Designing a minibinder against the chaperone Skp

The target was the chaperone protein Skp from Bacteroidales.

Target sequence: MFKKILLAVALALPLSGMAQKFGVVDIESVFQAMPESAAMRAELEETSKKYEDEYQKLSEEVNKLFADFQTIQNDPNTPDAIKERRINEIQERQAKVEQFRNTAMQNIQRLQEQLTMPIQTKLTDAVKSVGAEGGFTFIMPNEQALLLYKGNDVVDVTPQVRAKLGLK

Starting binder: MYKNKEEMKEKLKSLLKEIKNPEDSFKPEIEFVIVFNYFKFLYGGLGGEEEVKKFLKEYEEIIEEKKKKL

Computed backbone of the complex, before any changes:
């Protein structure tokens, strides 16, 4: 009887020692909730508005030059050299508008990349911290395209990641 | 702010239609760059790589066609 009880206890011990722990996290939800993300969106909106206003001003200047040229385009009293100078001025101003447009697009892209990188790092570090502290084997993004099935043992760590970042 | 991947894709498609308009496309081009980079950040490495390539290719083709008309 005593040996049978010891054997039953010994057979029960492995049940507690080898369970792996898996997590999922809603990356998009956490990213959007971070105050740095709201600040990034505000800065991009403000910068975009400044570029839109400047582009409008530059376009209006070209439109005025073109309208002014139309008043002399068919005037036999205006020398051809003056008409040609006005055409060249319009073309030069149009090229400057196009250069500004290309520069603005590049600057917006660069600004967005610069603002996103530290947010991504902070988010990733929070996920790593939650994983290490919670004893997780891995944590995956909670995306239906990648996760056709989640068992009851898979832990949604989105609340813990939010807490690590000081979010609610 | 977008609810999901599909909403973001629909916005990108709408912006590409606006950019095709030969009038003023500067504002929708800025919006496309911002939304596309956000989409690429969220989905570009997790099963969305082909969609990122498709949106980029469509945008580049539209911009290149506009340059040929100058």
């Amino acid at each position: 009887m005593f040996k049978k009880i010891l054997l039953a206890v010994a057979l029960a011990l492995p049940l507690s020692g080898m369970a792996q722990k898996f997590g999922v996290v809603d990356i998009e939800s956490v990213f959007q909730a971070m105050p740095e993300s709201a600040a990034m969106r505000a800065e991009l909106e403000e910068t975009s508005k400044k570029y839109e206003d400047e582009y409008q001003k530059l376009s209006e200047e070209v439109n005025k030059l073109f309208a002014d040229f139309q008043t002399i385009q068919n005037d036999p009293n205006t020398p051809d050299a003056i008409k040609e100078r006005r055409i060249n001025e319009i073309q030069e101003r149009q090229a400057k508008v196009e250069q500004f447009r290309n520069t603005a697009m590049q600057n917006i892209q660069r600004l967005q990349e610069q603002l996103t990188m530290p947010i991504q790092t902070k988010l990733t570090d929070a996920v790593k911290s939650v994983g290490a502290e919670g004893g997780f084997t891995f944590i995956m993004p909670n995306e239906q395209a990648l996760l056709l099935y989640k068992g009851n043992d898979v832990v949604d760590v989105t609340p813990q990641v939010r807490a690590k970042l000081g979010l609610k | 702010m977008y609810k999901n991947k599909e909403e973001m894709k629909e916005k990108l498609k709408s912006l590409l239609k606006e950019i095709k308009n030969p009038e003023d496309s500067f504002k929708p081009e800025i919006e496309f760059v911002i939304v596309f980079n956000y989409f690429k950040f969220l989905y570009g490495g997790l099963g969305g790589e082909e969609e990122v390539k498709k949106f980029l290719k469509e945008y580049e083709e539209i911009i290149e066609e506009k340059k040929k008309k100058l």

All structures and effects on binding were predicted by assessing computer-built interfaces, and none was measured.

Round 1 tried E29M/L46F. In the binder's second helix, E29 formed a salt bridge with target R101, while loop residue L46 lay against target P141 and L146. The variant came out behind the starting design in the prediction. F46 kept the same neighbours, but uncharged M29 could only rest against target R101 and M105, so the lost charge pair was a likely cause.

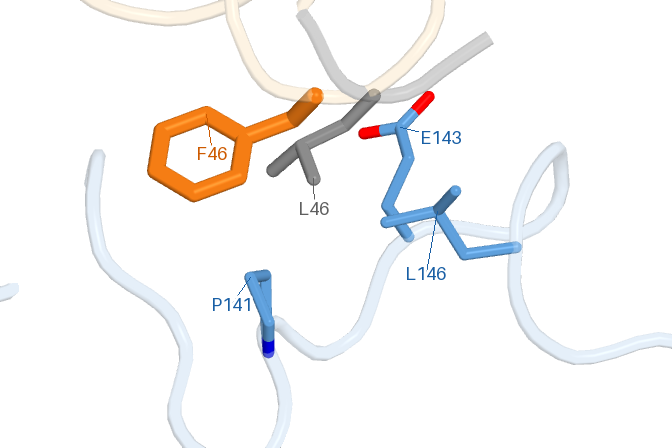
L46F beside target P141, E143 and L146, with the old side chain gray, the new one orange and target residues blue. Each close-up shows one of several predicted models, with close polar atoms joined by dashes; some don't hold up in repeat predictions, and the text doesn't count them.

Round 2 made F41R in the second helix, where the ring touched target F31, T116 and Q120. Predicted binding was essentially unchanged. Arginine held only T116, suggesting that the ring was dispensable.

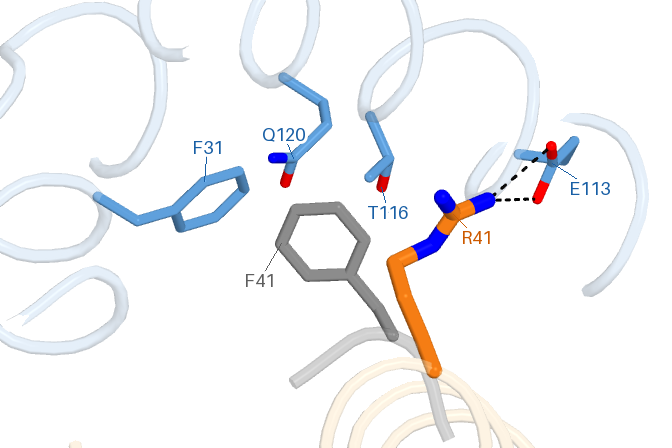
F41R with target F31, T116 and Q120.

In round 3, M1L replaced a terminal residue that just grazed target Q32. The model rated binding about as likely as before. Leucine settled against target Q32 and R41, apparently too peripheral a gain to matter.

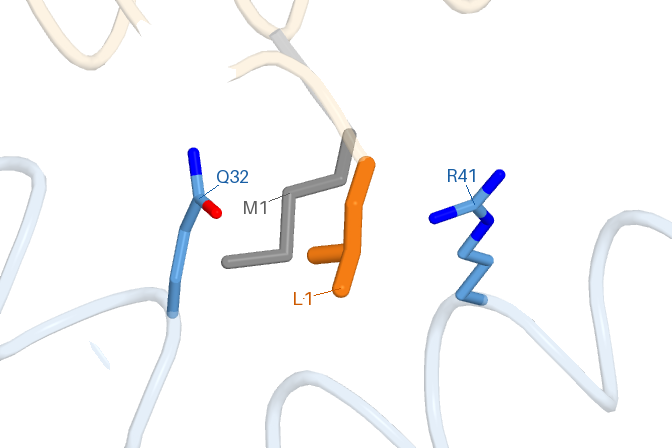
M1L with target Q32 and R41.

Round 4 introduced Y38H in the second helix, where tyrosine lay against target F31 and hydrogen-bonded to Q32. This variant was expected to be a stronger binder and became the best design so far. Histidine kept both interactions and added a hydrogen bond to target E28. Its smaller, polar ring probably suited a site with an acid beside an aromatic group.

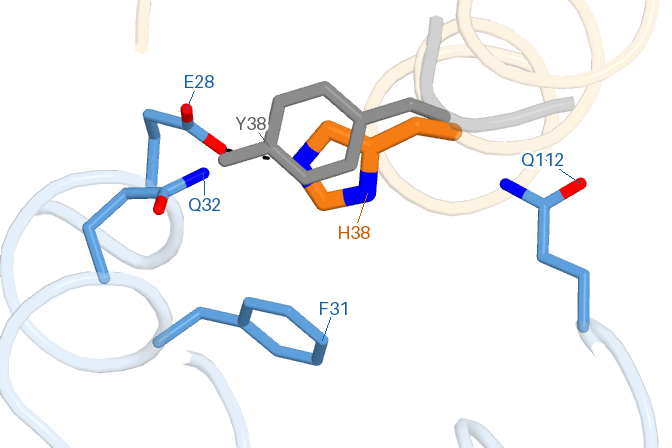
Y38H with target E28, F31 and Q32.

Round 5 added L42F to that design, enlarging a second-helix residue that touched target I27 and E28. The prediction hardly moved, and the edit was dropped. F42 reached target F31 as binder F41 lost it, so one contact may simply have replaced another.

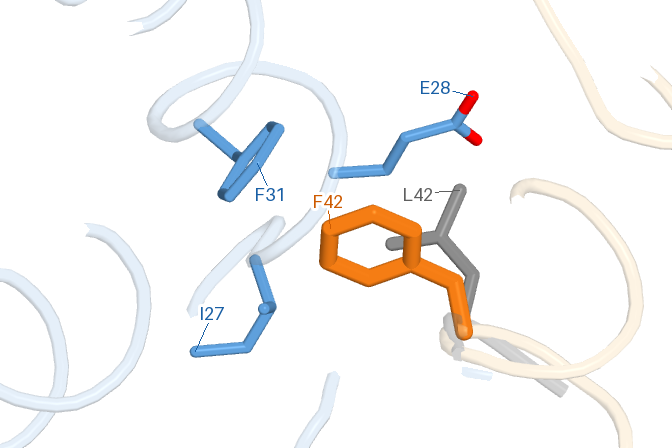
L42F with target I27, E28 and F31.

Round 6 paired H38F/L46A, changing the histidine bonded to target E28 and Q32 and the leucine beside target P141. The pair came out level in the prediction and was not kept. F38 lacked the hydrogen bonds but lay against target F31, M40 and Q112, which perhaps compensated. A46 still reached P141.

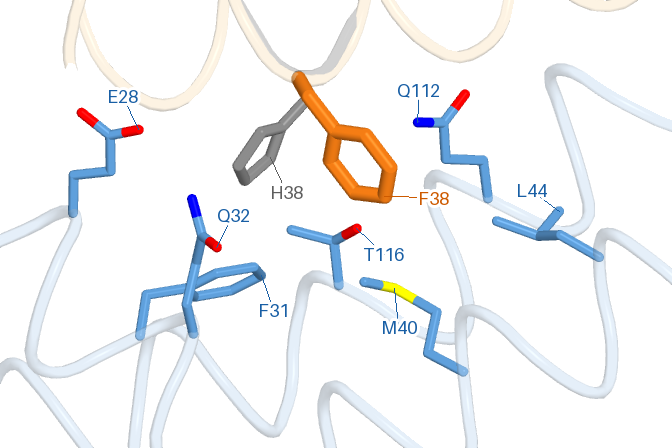
H38F with target F31, M40 and Q112.

Round 7 combined K3F/H38Y/F41H/G48N. Binder K3, near the terminus, and G48, in the third helix, had no lasting contacts, while H38 and F41 flanked target F31. Expected binding stayed much the same, and nothing was carried forward. Y38 shifted to target M40, and H41 gained a hydrogen bond to target Q120, so gains and losses may have cancelled. F3 and N48 only skimmed the target.

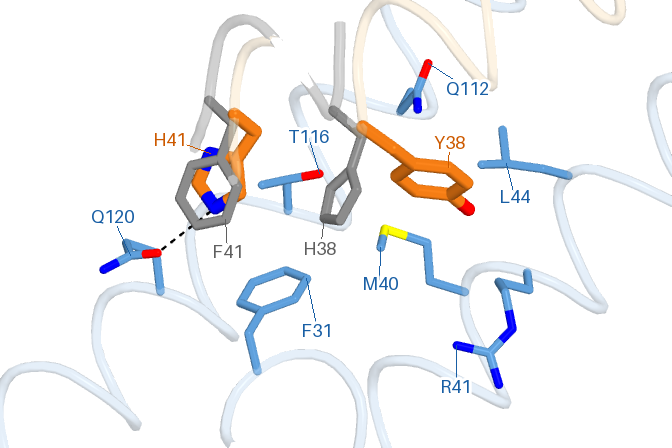
H38Y/F41H with target F31, M40, T116 and Q120.

Round 8 tested F26D/E29S/N37S/L42H along the second helix. Binder F26 sat among target Y51, E52, Y55, R101, A104 and M105. E29 paired with target R101, N37 hydrogen-bonded to Q112, and L42 touched I27 and E28. By the model, the variant was far less likely to bind. It could not be placed reliably, so no single edit could be blamed, though putting a charge in the largely aromatic site of F26 was a plausible cause.

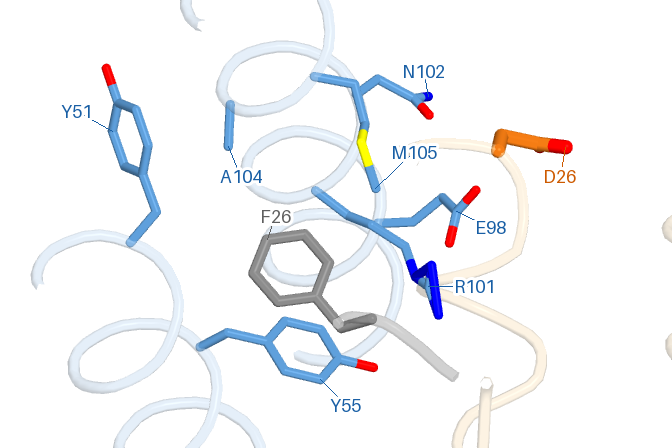
F26D laid onto the earlier design's pose, with target Y51, Y55, R101 and M105.

In round 9, E29D shortened the acid that met target R101 and M105. The variant neither gained nor lost ground in the prediction and was set aside. Aspartate gave up M105 but preserved the salt bridge, suggesting that charge mattered more than length.

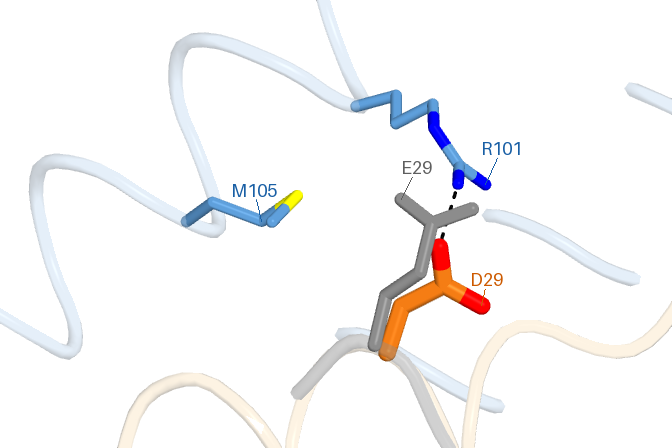
E29D with target R101 and M105.

Round 10 made V33Q/L46N. In the second helix V33 touched target Q109, and in the following loop L46 touched target P141. The variant came out ahead in the prediction and became the best design so far. Q33 lay along target M105 and hydrogen-bonded to its backbone, N46 met target P141 and L146, and binder I30 gained target I108. Glutamine's longer reach and polar tip may have helped, but neither edit was tested alone.

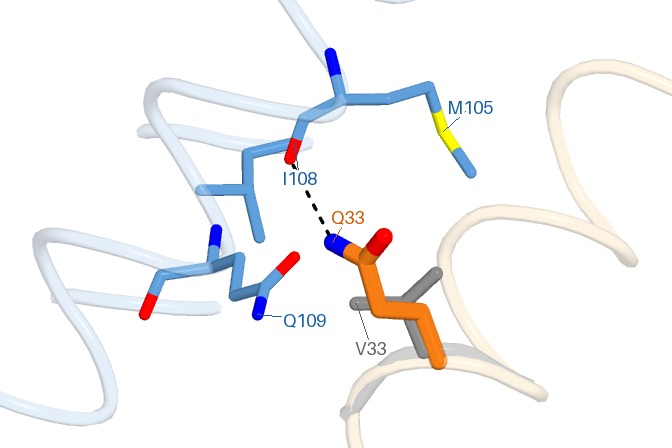
V33Q with target M105, I108 and Q109.

Round 11 brought together P22S/F41R/L42F/G45P. Binder loop residues P22 and G45 made no persistent contact, F41 covered target F31, T116 and Q120, and L42 touched target E28. A stronger binder was expected, and all four edits were carried forward. R41 hydrogen-bonded to target Q120 and kept T116, while F42 spread across target I27, F31, T116 and Q120. F41R and L42F had each been neutral in earlier designs, so arginine may have freed room for the neighbouring ring. S22 and P45 stayed off the target but could have contributed through loop shape.

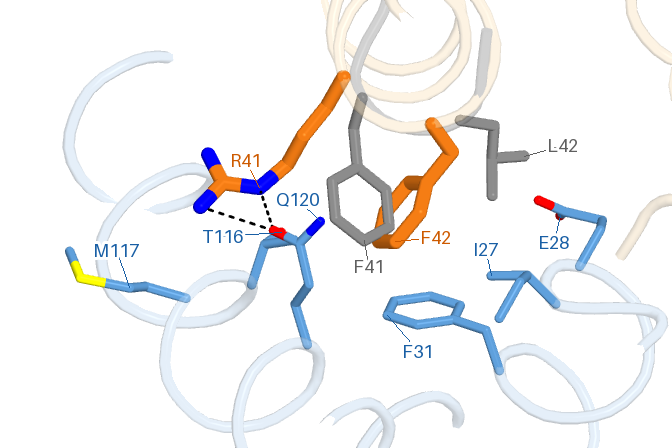
F41R/L42F with target I27, F31, T116 and Q120.

Round 12 tried D24L/S25W/F26Q/I30T. Binder loop residues D24 and S25 brushed target Y55 and R101, F26 filled the site by target Y51 and Y55, and I30 touched target M105 and I108. The variant fell far behind in the prediction, with no dependable placement on the target. Making two neighbouring hydrophobic side chains polar probably undermined this end of the helix, though the loop edits may have shared the blame.

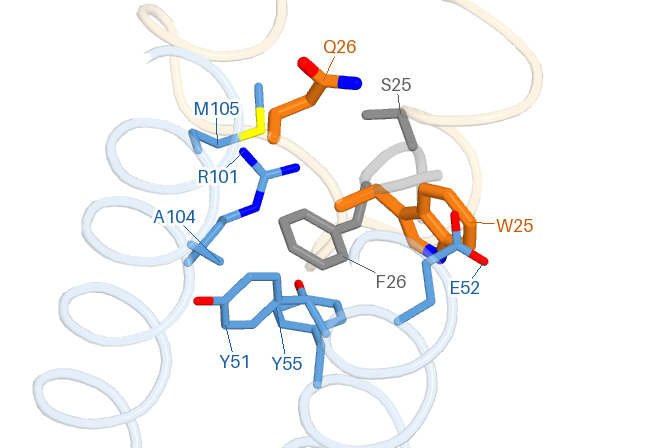
S25W/F26Q laid onto the earlier design's pose, with target Y51, Y55, R101 and M105.

Round 13 made I30H alone, at the second-helix position facing target M105 and I108. The result was expected to be a weaker binder. Histidine kept both neighbours and added target Y51, but a polar ring probably suited these hydrophobic partners less well than isoleucine.

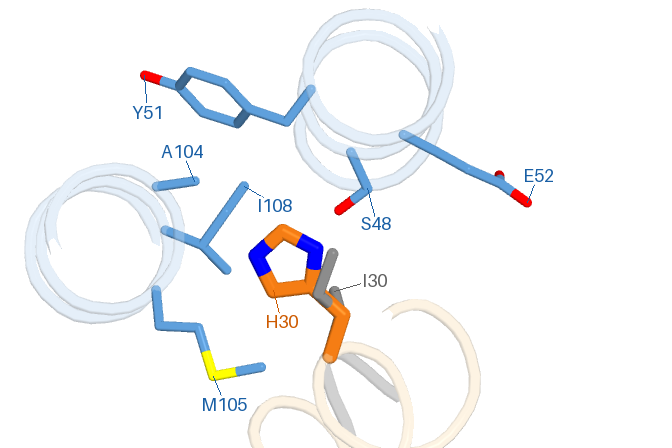
I30H with target Y51, M105 and I108.

In round 14, M1T/H38K altered the terminal residue beside target Q32 and the histidine that bonded to target E28 and touched F31. The model judged binding less likely. Both new side chains made only glancing contact, and lysine formed no salt bridge with E28. A flexible positive charge seemed a poor substitute for the ring, although M1T could also have contributed.

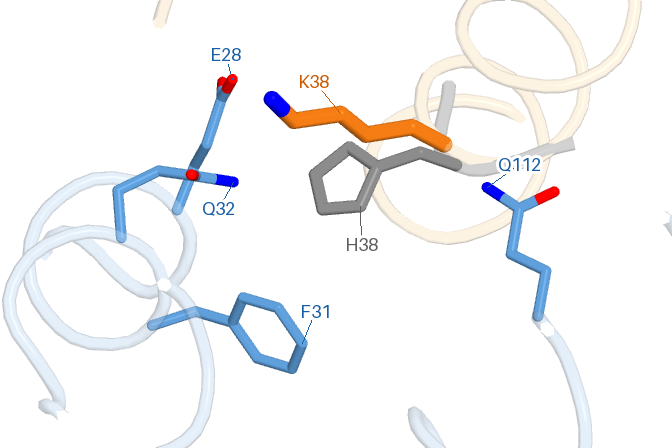
H38K with target E28, F31 and Q32.

Round 15 tested H38F/N46Q, replacing the same histidine and the loop asparagine beside target P141 and L146. The pair came out behind in the prediction. Q46 added target E143, while F38 touched target E28 without a hydrogen bond, and binder F42 lost target T116 and Q120. H38F had been tolerated in round 6, so any cost from it probably depended on its neighbours.

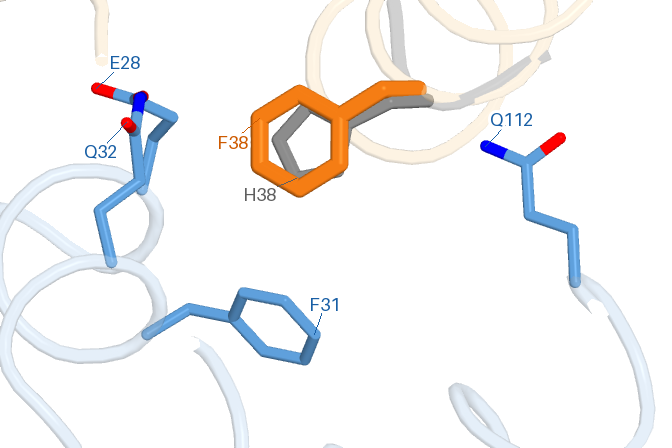
H38F with target E28, F31 and Q32.

Round 16 made K5R in the first helix, where lysine only skirted target E143. Predicted binding held steady, and the edit was not adopted. Arginine merely brushed target E143 and A145, apparently too loosely to form a salt bridge.

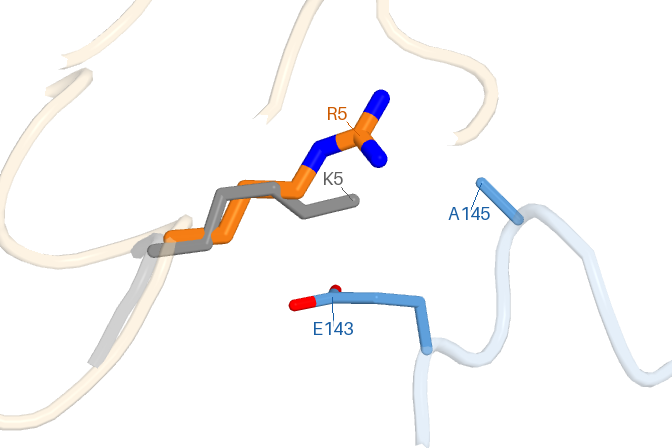
K5R with target E143 and A145.

Round 17 combined N37R/H38F/R41M/E49Y. Binder N37, H38 and R41 hydrogen-bonded to target Q112, E28 and Q120 respectively, while E49 in the third helix had no stable partner. This variant was expected to bind more weakly. R37 bonded to target Q109 instead, F38 and M41 offered only packing, and Y49 remained free. Binder F42 again lost target T116 and Q120, which, with the forfeited hydrogen bonds, might explain the decline.

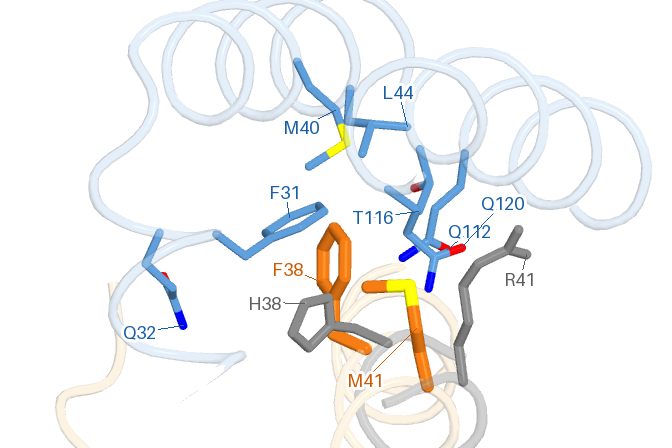
H38F/R41M with target F31, M40, Q112, T116 and Q120.

Round 18 made F26R, changing the ring enclosed by target Y51, E52, Y55, R101 and M105. Binding became far less likely, by the model. Arginine retained only Y55 and hydrogen-bonded to target S59. This single edit suggested that the site needed a large nonpolar group, and that a polar contact outside it could not compensate.

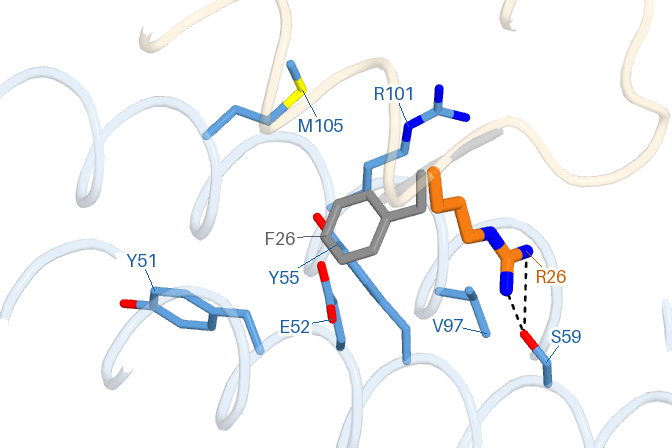
F26R with target Y51, Y55, S59, R101 and M105.

Round 19 tried F26D/K27Y/I34Q/R41T in the second helix. Binder F26 occupied its aromatic site, K27 touched target E52, I34 lay against target L44 and I108, and R41 bonded to target Q120. A much weaker binder was expected. The binder took a different pose, with D26 out of contact, Y27 by target F66 and Q70, Q34 bonded to target Y55 and N63, and T41 bonded to target R101. Removing hydrophobic anchors probably let the helix move.

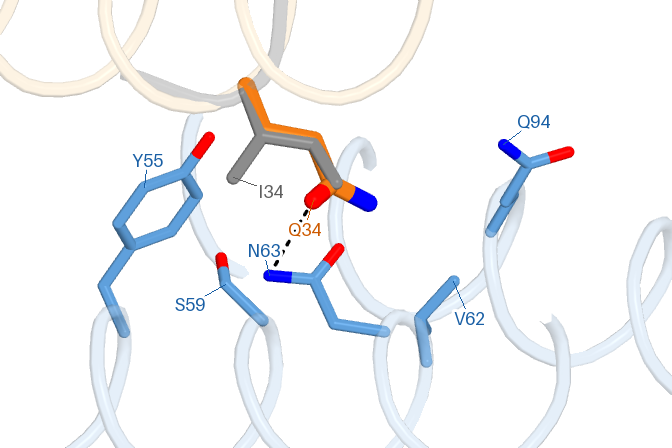
I34Q with the old binder laid onto the new pose, beside target Y55, V62 and N63.

The best design overall came from round 11 and carried P22S/V33Q/Y38H/F41R/L42F/G45P/L46N. It came out far ahead of the start in the prediction, with a confidently modelled interface.

Final binder: MYKNKEEMKEKLKSLLKEIKNSEDSFKPEIEFQIVFNHFKRFYGPNGGEEEVKKFLKEYEEIIEEKKKKL

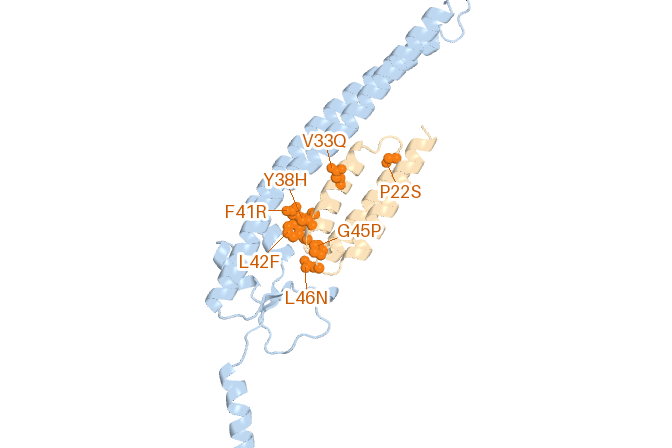
The final complex, with the target pale blue, the binder pale orange and side chains that differ from the start as orange spheres.

Against this target, the predictions favored a helix with hydrophobic anchors and well-placed polar contacts. Binder position 26 called for a large nonpolar ring among target Y51, Y55 and M105, supported by aliphatic residues at 30 and probably 34 against target I108. They also favored an acid of either length at 29 for target R101, and a compact polar ring at 38 for target E28 and F31. Glutamine at 33 with asparagine at 46, and arginine at 41 with phenylalanine at 42, were favored only as parts of combined edits. The changes to avoid were charged or polar residues at 26 and 30, and probably removal of the acid at 29 or lysine at 38. Single edits at peripheral positions 1 and 5 offered no predicted gain.